Side-chain fit between an antibody Fv and a Rhizobium DUF982 protein

The site on this DUF982 domain-containing protein from Rhizobium poses a problem of mixed chemistry. Its helices and loops set aromatic and aliphatic side chains beside glutamates and threonines, so an antibody must cover nonpolar surface while accommodating polar groups. Every structure and outcome described here comes from computational prediction, and none has been measured.

The target sequence is MPTSQRDKDFHMLSEAVQAWYRFYEVDPDERASQTLCTAALEFYQEGYKTAEEVSTLLIGTYVGLWSTRVDSPSSAPVH

The starting Fv is VH: EVKLVESGGDLVKPGGSLKLSCAASGFTVSSSWMSWVRQTPDKRLEWVATIDDVNGNTYYPDSVKGRFTISRDNAKNTLYLQIDSLKSEDTAIYFCARTLLITYKVYWGQGTSVTVSS VL: DIVMTQSPATLSVTPGDRVSLSCRASQTVEFLLHWYQQKSHESPRLLIKFASRLSSGIPSRFSGSGSGSDFTLSINSVEPEDVGVYYCQNHFIMQYTFGGGTKLEIK

Folding the sequences together gives this model.
């Protein structure tokens, strides 16, 4: 039996937050996770319904936690 | 009501320094995503600085990096832009902007004019 | 750096015309692109957010399309009040660059 729509939504939002951590190569951080999960849910409520859309929004909106990279983002992501 | 009021624009000589202010009301600057955007005499818009709402990290384009510093004063609820080593190409109207990242609403001030001339 | 290129530089139209303004990014920005309108002696005004979503209070004659690197702002039927300069802005990966603008004027 498929899981509930709430369970599917939770997995999608979790995947989006994990994609953010992978993109910025940052170890999980409690405050960042709280911010990202809240934002992911709010983007979903604004009508962004796939992990791809939500992860793109998170990556573009919340730019890293690494303070030494303020002035030199790559023209292509580094993983 | 969200309001942003820029000040501190002036006529200055090349090589000088200037500090712009953006007094904010209706929201808290210290927890907000804030930017400076300038408009040059040819009407081009140029983003020049951002301070984020997470850890207060700052971001600059290459064209101003090392000369521009965005900062804030929580007690005064005010955003600043320090401009050092002023060049003629820095002549512009400087706008302060607040962005709500999720709903994506942007609030602009009226701008403050900086003229760099010998 | 991500460079945003807008065309045409100037567009002269008659009220009622359907018009399209182009914005091209030098690399993909996904859908993280916004459109602004600036009327004479005013601050910029957000029209379209995230490539295609209409900002609050903006007339439905405005629409946006595209993703990746090619984007279009459309005005279904131009009104005289639409005179101004239109800018696209990238909001991808710590680069918040604007295009050079398209000036819309009435013949």
């Amino acid at each position: 039996m498929p899981t509930s729509q709430r369970d599917k939504d939770f997995h999608m939002l979790s995947e989006a937050v994990q994609a953010w951590y992978r993109f910025y190569e940052v170890d999980p951080d409690e405050r960042a996770s709280q911010t990202l999960c809240t934002a992911a849910l709010e983007f979903y409520q604004e009508g962004y319904k796939t992990a791809e859309e939500v992860s793109t929004l998170l990556i573009g909106t919340y730019v890293g936690l690494w303070s030494t990279r303020v002035d030199s983002p790559s023209s292509a992501p580094v993983h | 009501e969200v309001k942003l009021v820029e000040s501190g624009g002036d006529l200055v000589k090349p090589g000088g320094s200037l500090k712009l202010s953006c007094a904010a009301s209706g929201f808290t600057v210290s927890s907000s995503w804030m930017s400076w955007v300038r408009q040059t005499p040819d009407k081009r818009l140029e983003w020049v600085a951002t301070i984020d709402d997470v850890n207060g990290n700052t971001y600059y384009p290459d064209s101003v990096k090392g000369r521009f510093t965005i900062s804030r004063d929580n007690a005064k609820n005010t955003l600043y832009l320090q401009i050092d080593s002023l060049k003629s190409e820095d002549t512009a109207i400087y706008f302060c902007a607040r962005t709500l990242l999720i709903t994506y609403k942007v609030y602009w001030g009226q701008g403050t004019s900086v003229t760099v001339s010998s | 750096d991500i460079v945003m290129t807008q065309s045409p530089a100037t567009l002269s139209v008659t009220p009622g015309d359907r018009v399209s303004l182009s914005c091209r990014a030098s690399q993909t920005v996904e859908f993280l692109l916004h459109w602004y309108q600036q009327k004479s002696h005013e601050s910029p005004r957000l029209l379209i957010k995230f490539a295609s979503r209409l900002s609050s209070g903006i007339p439905s004659r405005f629409s946006g399309s595209g993703s990746g690197s090619d984007f279009t702002l459309s005005i279904n039927s131009v009104e005289p009040e639409d005179v101004g300069v239109y800018y696209c802005q990238n909001h991808f990966i710590m680069q918040y660059t604007f295009g050079g603008g398209t000036k819309l004027e009435i013949k």

Residues are numbered sequentially along each chain, not by an antibody convention. Each round compares one mutation with the reference, the best design so far.

The first round changes light-chain Arg53 to His in CDR-L2, where the arginine lies against target Tyr48. Predicted binding is much weaker, and the mutation is dropped. No reliable pose emerges; histidine, shorter and mostly neutral, may lack the reach to engage that loop.

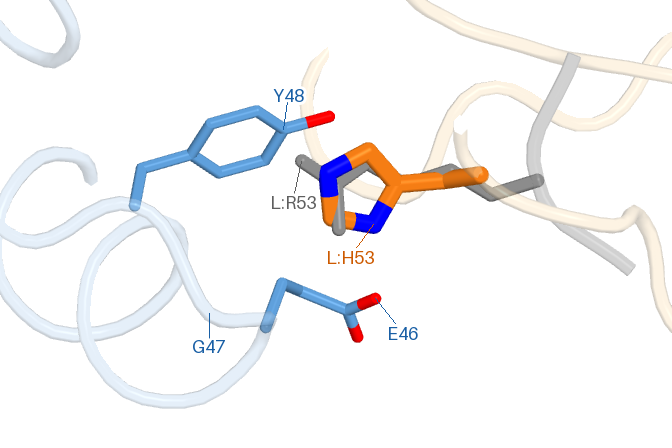
Light-chain Arg53 to His, with the old side chain gray, the new one orange, and target Glu46, Gly47 and Tyr48 blue. Throughout, dashed lines are the polar contacts of just the one model drawn; the discussion ignores those that don't recur across predictions.

Light-chain Leu32, in CDR-L1, rests on target Thr56 and Leu57. The predicted effect of mutating Leu32 to His is strongly negative. The complex cannot be placed with confidence, plausibly because a polar ring suits this helical surface less well than leucine.

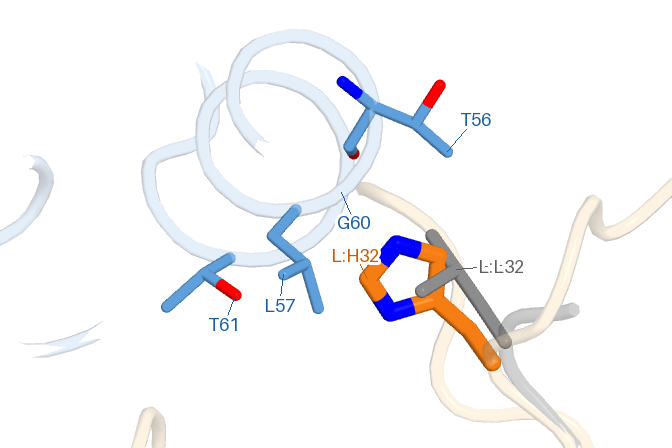
Light-chain Leu32 to His, overlaid near target Thr56, Leu57, Gly60 and Thr61.

Next comes light-chain Phe31 to Leu, replacing a ring that spans target Glu53, Thr56 and Leu57. Predicted binding is far weaker. The pose becomes uncertain, suggesting that hydrophobicity alone is insufficient and that the ring's breadth matters.

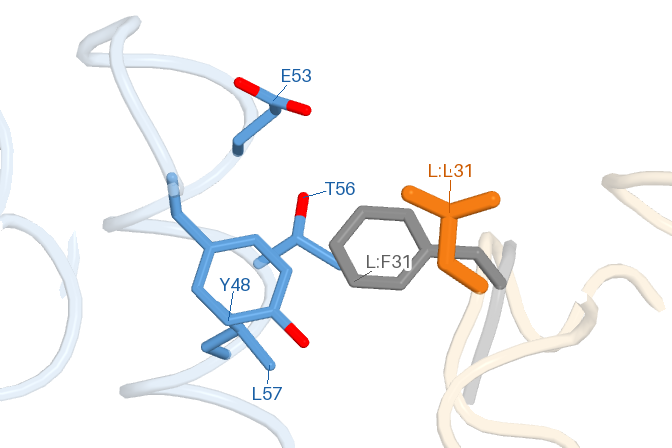
Light-chain Phe31 to Leu, overlaid near target Glu53, Thr56 and Leu57.

In CDR-H3, heavy-chain Leu101 only grazes target Phe43 and Thr61. Changing Leu101 to Trp has a large negative predicted effect. No dependable arrangement is found, perhaps because the indole needs more room than the position offers.

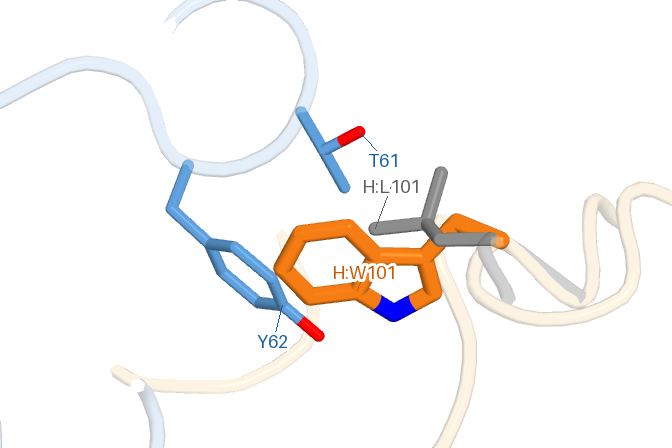
Heavy-chain Leu101 to Trp, overlaid near target Thr61 and Tyr62.

Heavy-chain Ile102 to Leu exchanges isomers at a position touching target Glu42 and Phe43. Predicted binding is again much weaker, and the starting design remains the reference. The variant has no convincing pose. Since size is conserved, isoleucine's branching close to the backbone probably matters.

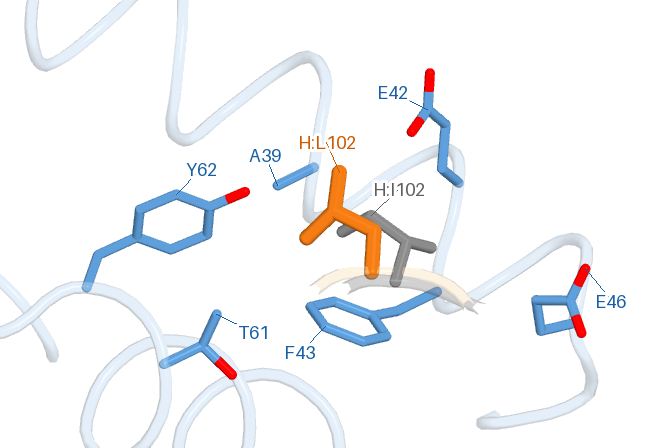
Heavy-chain Ile102 to Leu, overlaid near target Ala39, Glu42 and Phe43.

In CDR-L3, light-chain Met94 contacts target Val63. With the mutation Met94 to Phe, predicted binding is essentially unchanged, so methionine stays. The ring meets the same valine, apparently serving no better than the flexible chain.

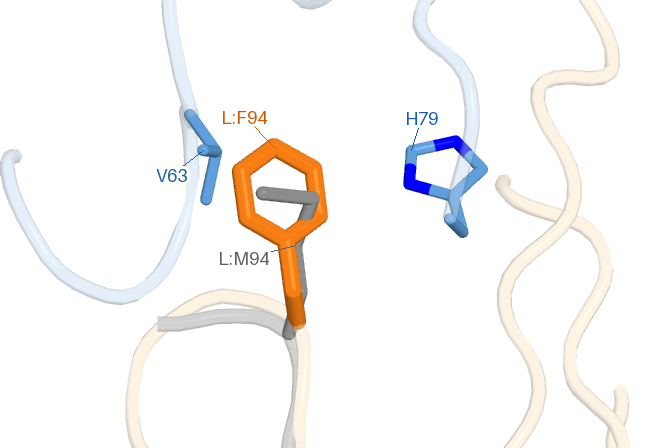
Light-chain Met94 to Phe, overlaid near target Val63 and His79.

Light-chain Phe92 to Tyr adds a hydroxyl to a CDR-L3 residue with no persistent target contact. The predicted effect is positive, and the variant becomes the reference. Tyrosine also lacks a steady contact, but light-chain Leu32 now reaches target Gly60, so the benefit may come indirectly through the seating of the loops.

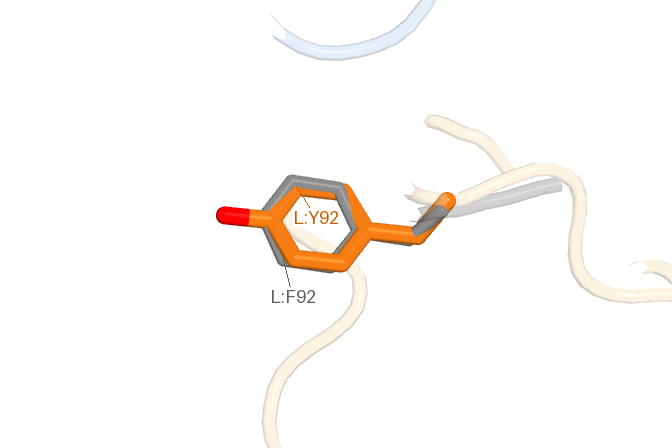
Light-chain Phe92 to Tyr, overlaid, with no target residue near enough to draw.

Heavy-chain Leu101, now resting on target Thr61, is changed to Phe. Predicted binding is far weaker, and leucine is retained. As with tryptophan, no trustworthy pose results, which supports the inference that aromatic bulk crowds this position.

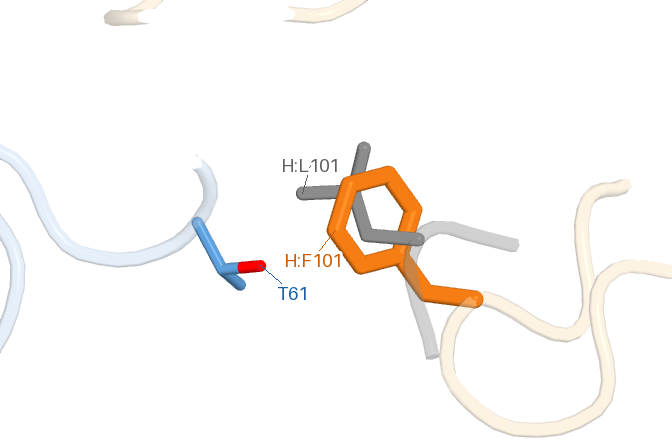
Heavy-chain Leu101 to Phe beside target Thr61.

Light-chain Ile93 lies against target Phe23 and Val63 and forms a backbone-to-backbone hydrogen bond with target Gly60. The predicted effect of Ile93 to Thr is neutral, and the reference stands. Threonine keeps only the Phe23 contact, and light-chain Leu32 leaves Gly60. The contacts do not explain why these losses are tolerated.

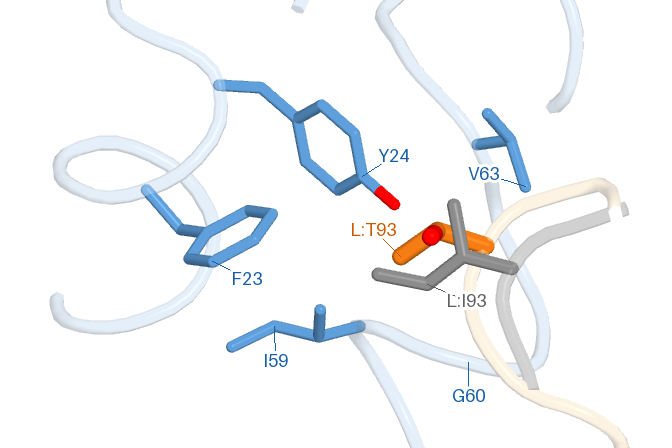
Light-chain Ile93 to Thr among target Phe23, Gly60 and Val63.

The same light-chain residue, with those contacts intact, is next mutated from Ile93 to Trp. Predicted binding is weaker, so isoleucine stays. The pose shifts, and tryptophan meets target Ala76 instead of the former partners. The original niche seems to accept compact side chains but not an indole.

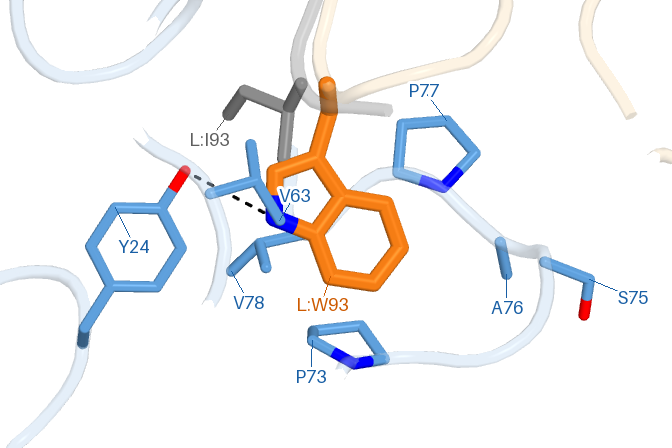
Light-chain Ile93 to Trp, overlaid near target Tyr24, Val63 and Ala76.

In CDR-H2, heavy-chain Asn55 to Leu replaces an amide that hydrogen-bonds to the backbone of target Trp66. The predicted effect is positive, and the mutation is carried forward. Leucine settles against target Leu65 in a shifted pose. Nonpolar contact, or the repositioning itself, may outweigh the lost bond.

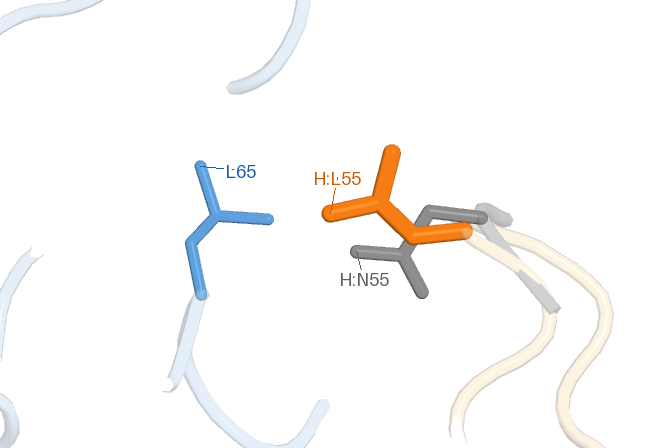
Heavy-chain Asn55 to Leu, overlaid near target Leu65.

Light-chain His91, in CDR-L3, has no lasting contact with the target. Mutating His91 to Ser makes predicted binding stronger and gives a new reference. Serine only brushes target Gly60, but the pose moves: heavy-chain Leu101 gains target Tyr62, while light-chain Ile93 loses target Ile59. The smaller residue may let the Fv settle differently.

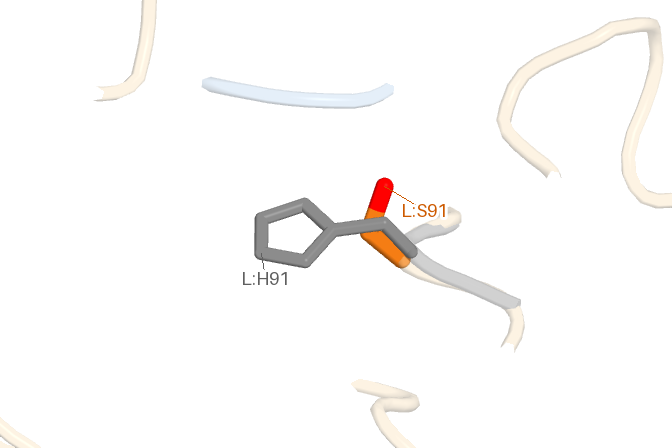
Light-chain His91 to Ser, with no target residue near enough to draw.

Light-chain Met94 to Gln puts a polar group at the contact with target Val63. Predicted binding stays about level, and the mutation is not kept. Glutamine preserves that contact. Meanwhile heavy-chain Leu55 gains target Trp66 and Val70, heavy-chain Asn57 gains Trp66, and heavy-chain Leu101 loses target Tyr62, changes that may offset one another.

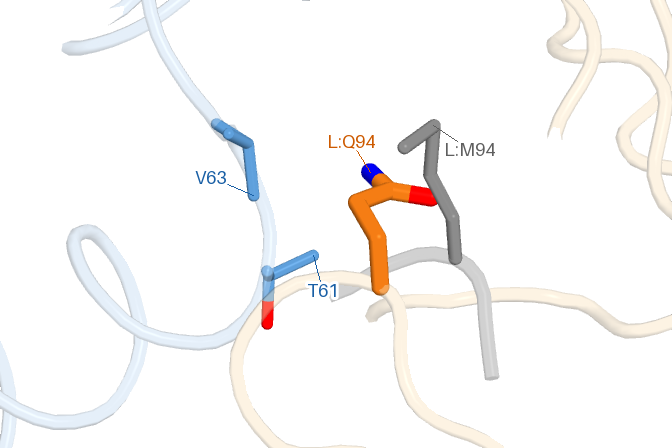
Light-chain Met94 to Gln beside target Thr61 and Val63.

Heavy-chain Leu101 to Val shortens a side chain that touches target Thr61 and Tyr62. Predicted binding is stronger, and this variant becomes the reference. Valine keeps only Thr61, but heavy-chain Trp33 now meets both target residues, and heavy-chain Leu55 meets target Trp66. Taken with the aromatic variants, this suggests that less bulk here lets neighbouring loops approach.

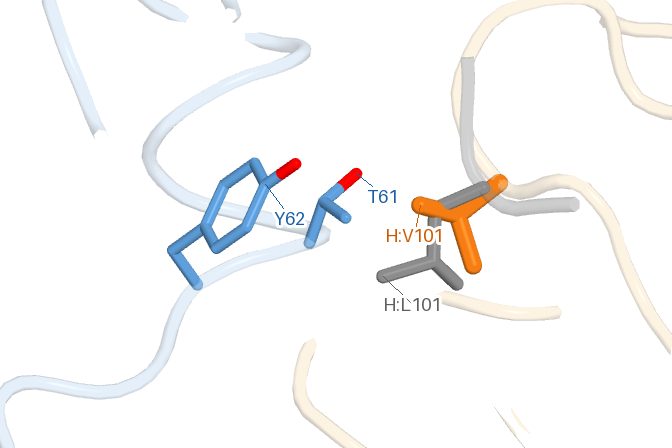
Heavy-chain Leu101 to Val beside target Thr61 and Tyr62.

Heavy-chain Thr58 to Lys introduces a charge at a CDR-H2 position with no regular target contact. The predicted effect is negligible, and threonine remains. Lysine finds no steady partner either and probably stays in solvent.

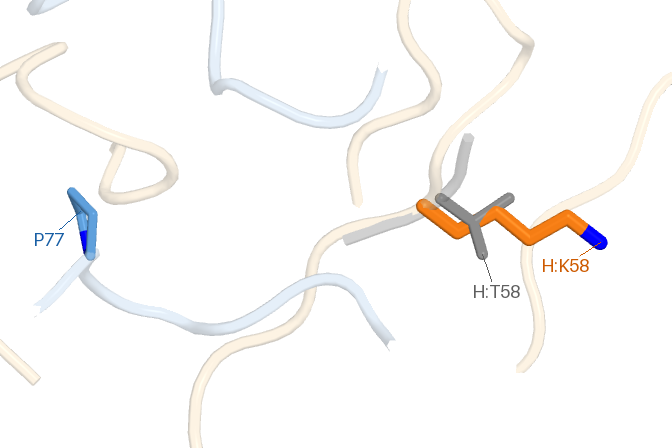
Heavy-chain Thr58 to Lys near target Pro77.

Heavy-chain Leu55, lying against target Trp66, is mutated to Arg. Predicted binding is about the same, leaving the reference in place. Arginine gives up that contact and sits near the like charge of target Arg31. Why this carries no evident penalty is unclear, but the position does not seem to require a hydrophobic residue.

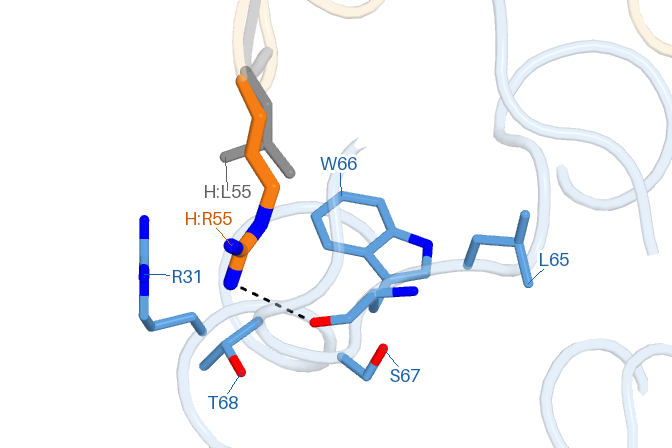
Heavy-chain Leu55 to Arg near target Arg31, Leu65 and Trp66.

The best design overall combines heavy-chain Asn55 to Leu and Leu101 to Val with light-chain His91 to Ser and Phe92 to Tyr. Its predicted binding is far stronger than that of the starting Fv, and its interface is modelled with confidence.

Its sequence is VH: EVKLVESGGDLVKPGGSLKLSCAASGFTVSSSWMSWVRQTPDKRLEWVATIDDVLGNTYYPDSVKGRFTISRDNAKNTLYLQIDSLKSEDTAIYFCARTLVITYKVYWGQGTSVTVSS VL: DIVMTQSPATLSVTPGDRVSLSCRASQTVEFLLHWYQQKSHESPRLLIKFASRLSSGIPSRFSGSGSGSDFTLSINSVEPEDVGVYYCQNSYIMQYTFGGGTKLEIK

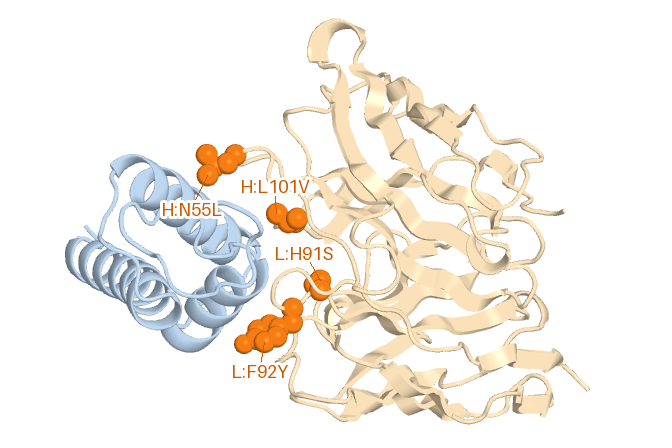
The final complex, with the target pale blue, the Fv pale orange, and side chains that differ from the start as orange spheres.

For this target, the predictions favor keeping a core of closely fitted side chains. In the light chain, these are aromatic Phe31 and aliphatic Leu32 on the helix bearing target Leu57, and long, polar Arg53, which in the final model hydrogen-bonds to target Tyr48 and the backbones of target Glu46 and Gly47. In the heavy chain, branched Ile102 fits against target Ala39, Glu42 and Phe43. The single substitution tried at each of these positions is heavily penalized, even when conservative.

Around this core, the predictions favor small residues at heavy-chain 101 and light-chain 91, tyrosine at light-chain 92, and a compact residue at light-chain 93 against target Phe23. Leucine is preferred over asparagine at heavy-chain 55, beside target Trp66, although arginine does about as well. Light-chain 94 and heavy-chain 58 tolerate the changes tried. What the predictions disfavor is disturbing the core or adding aromatic bulk at heavy-chain 101 or light-chain 93, where room appears limited.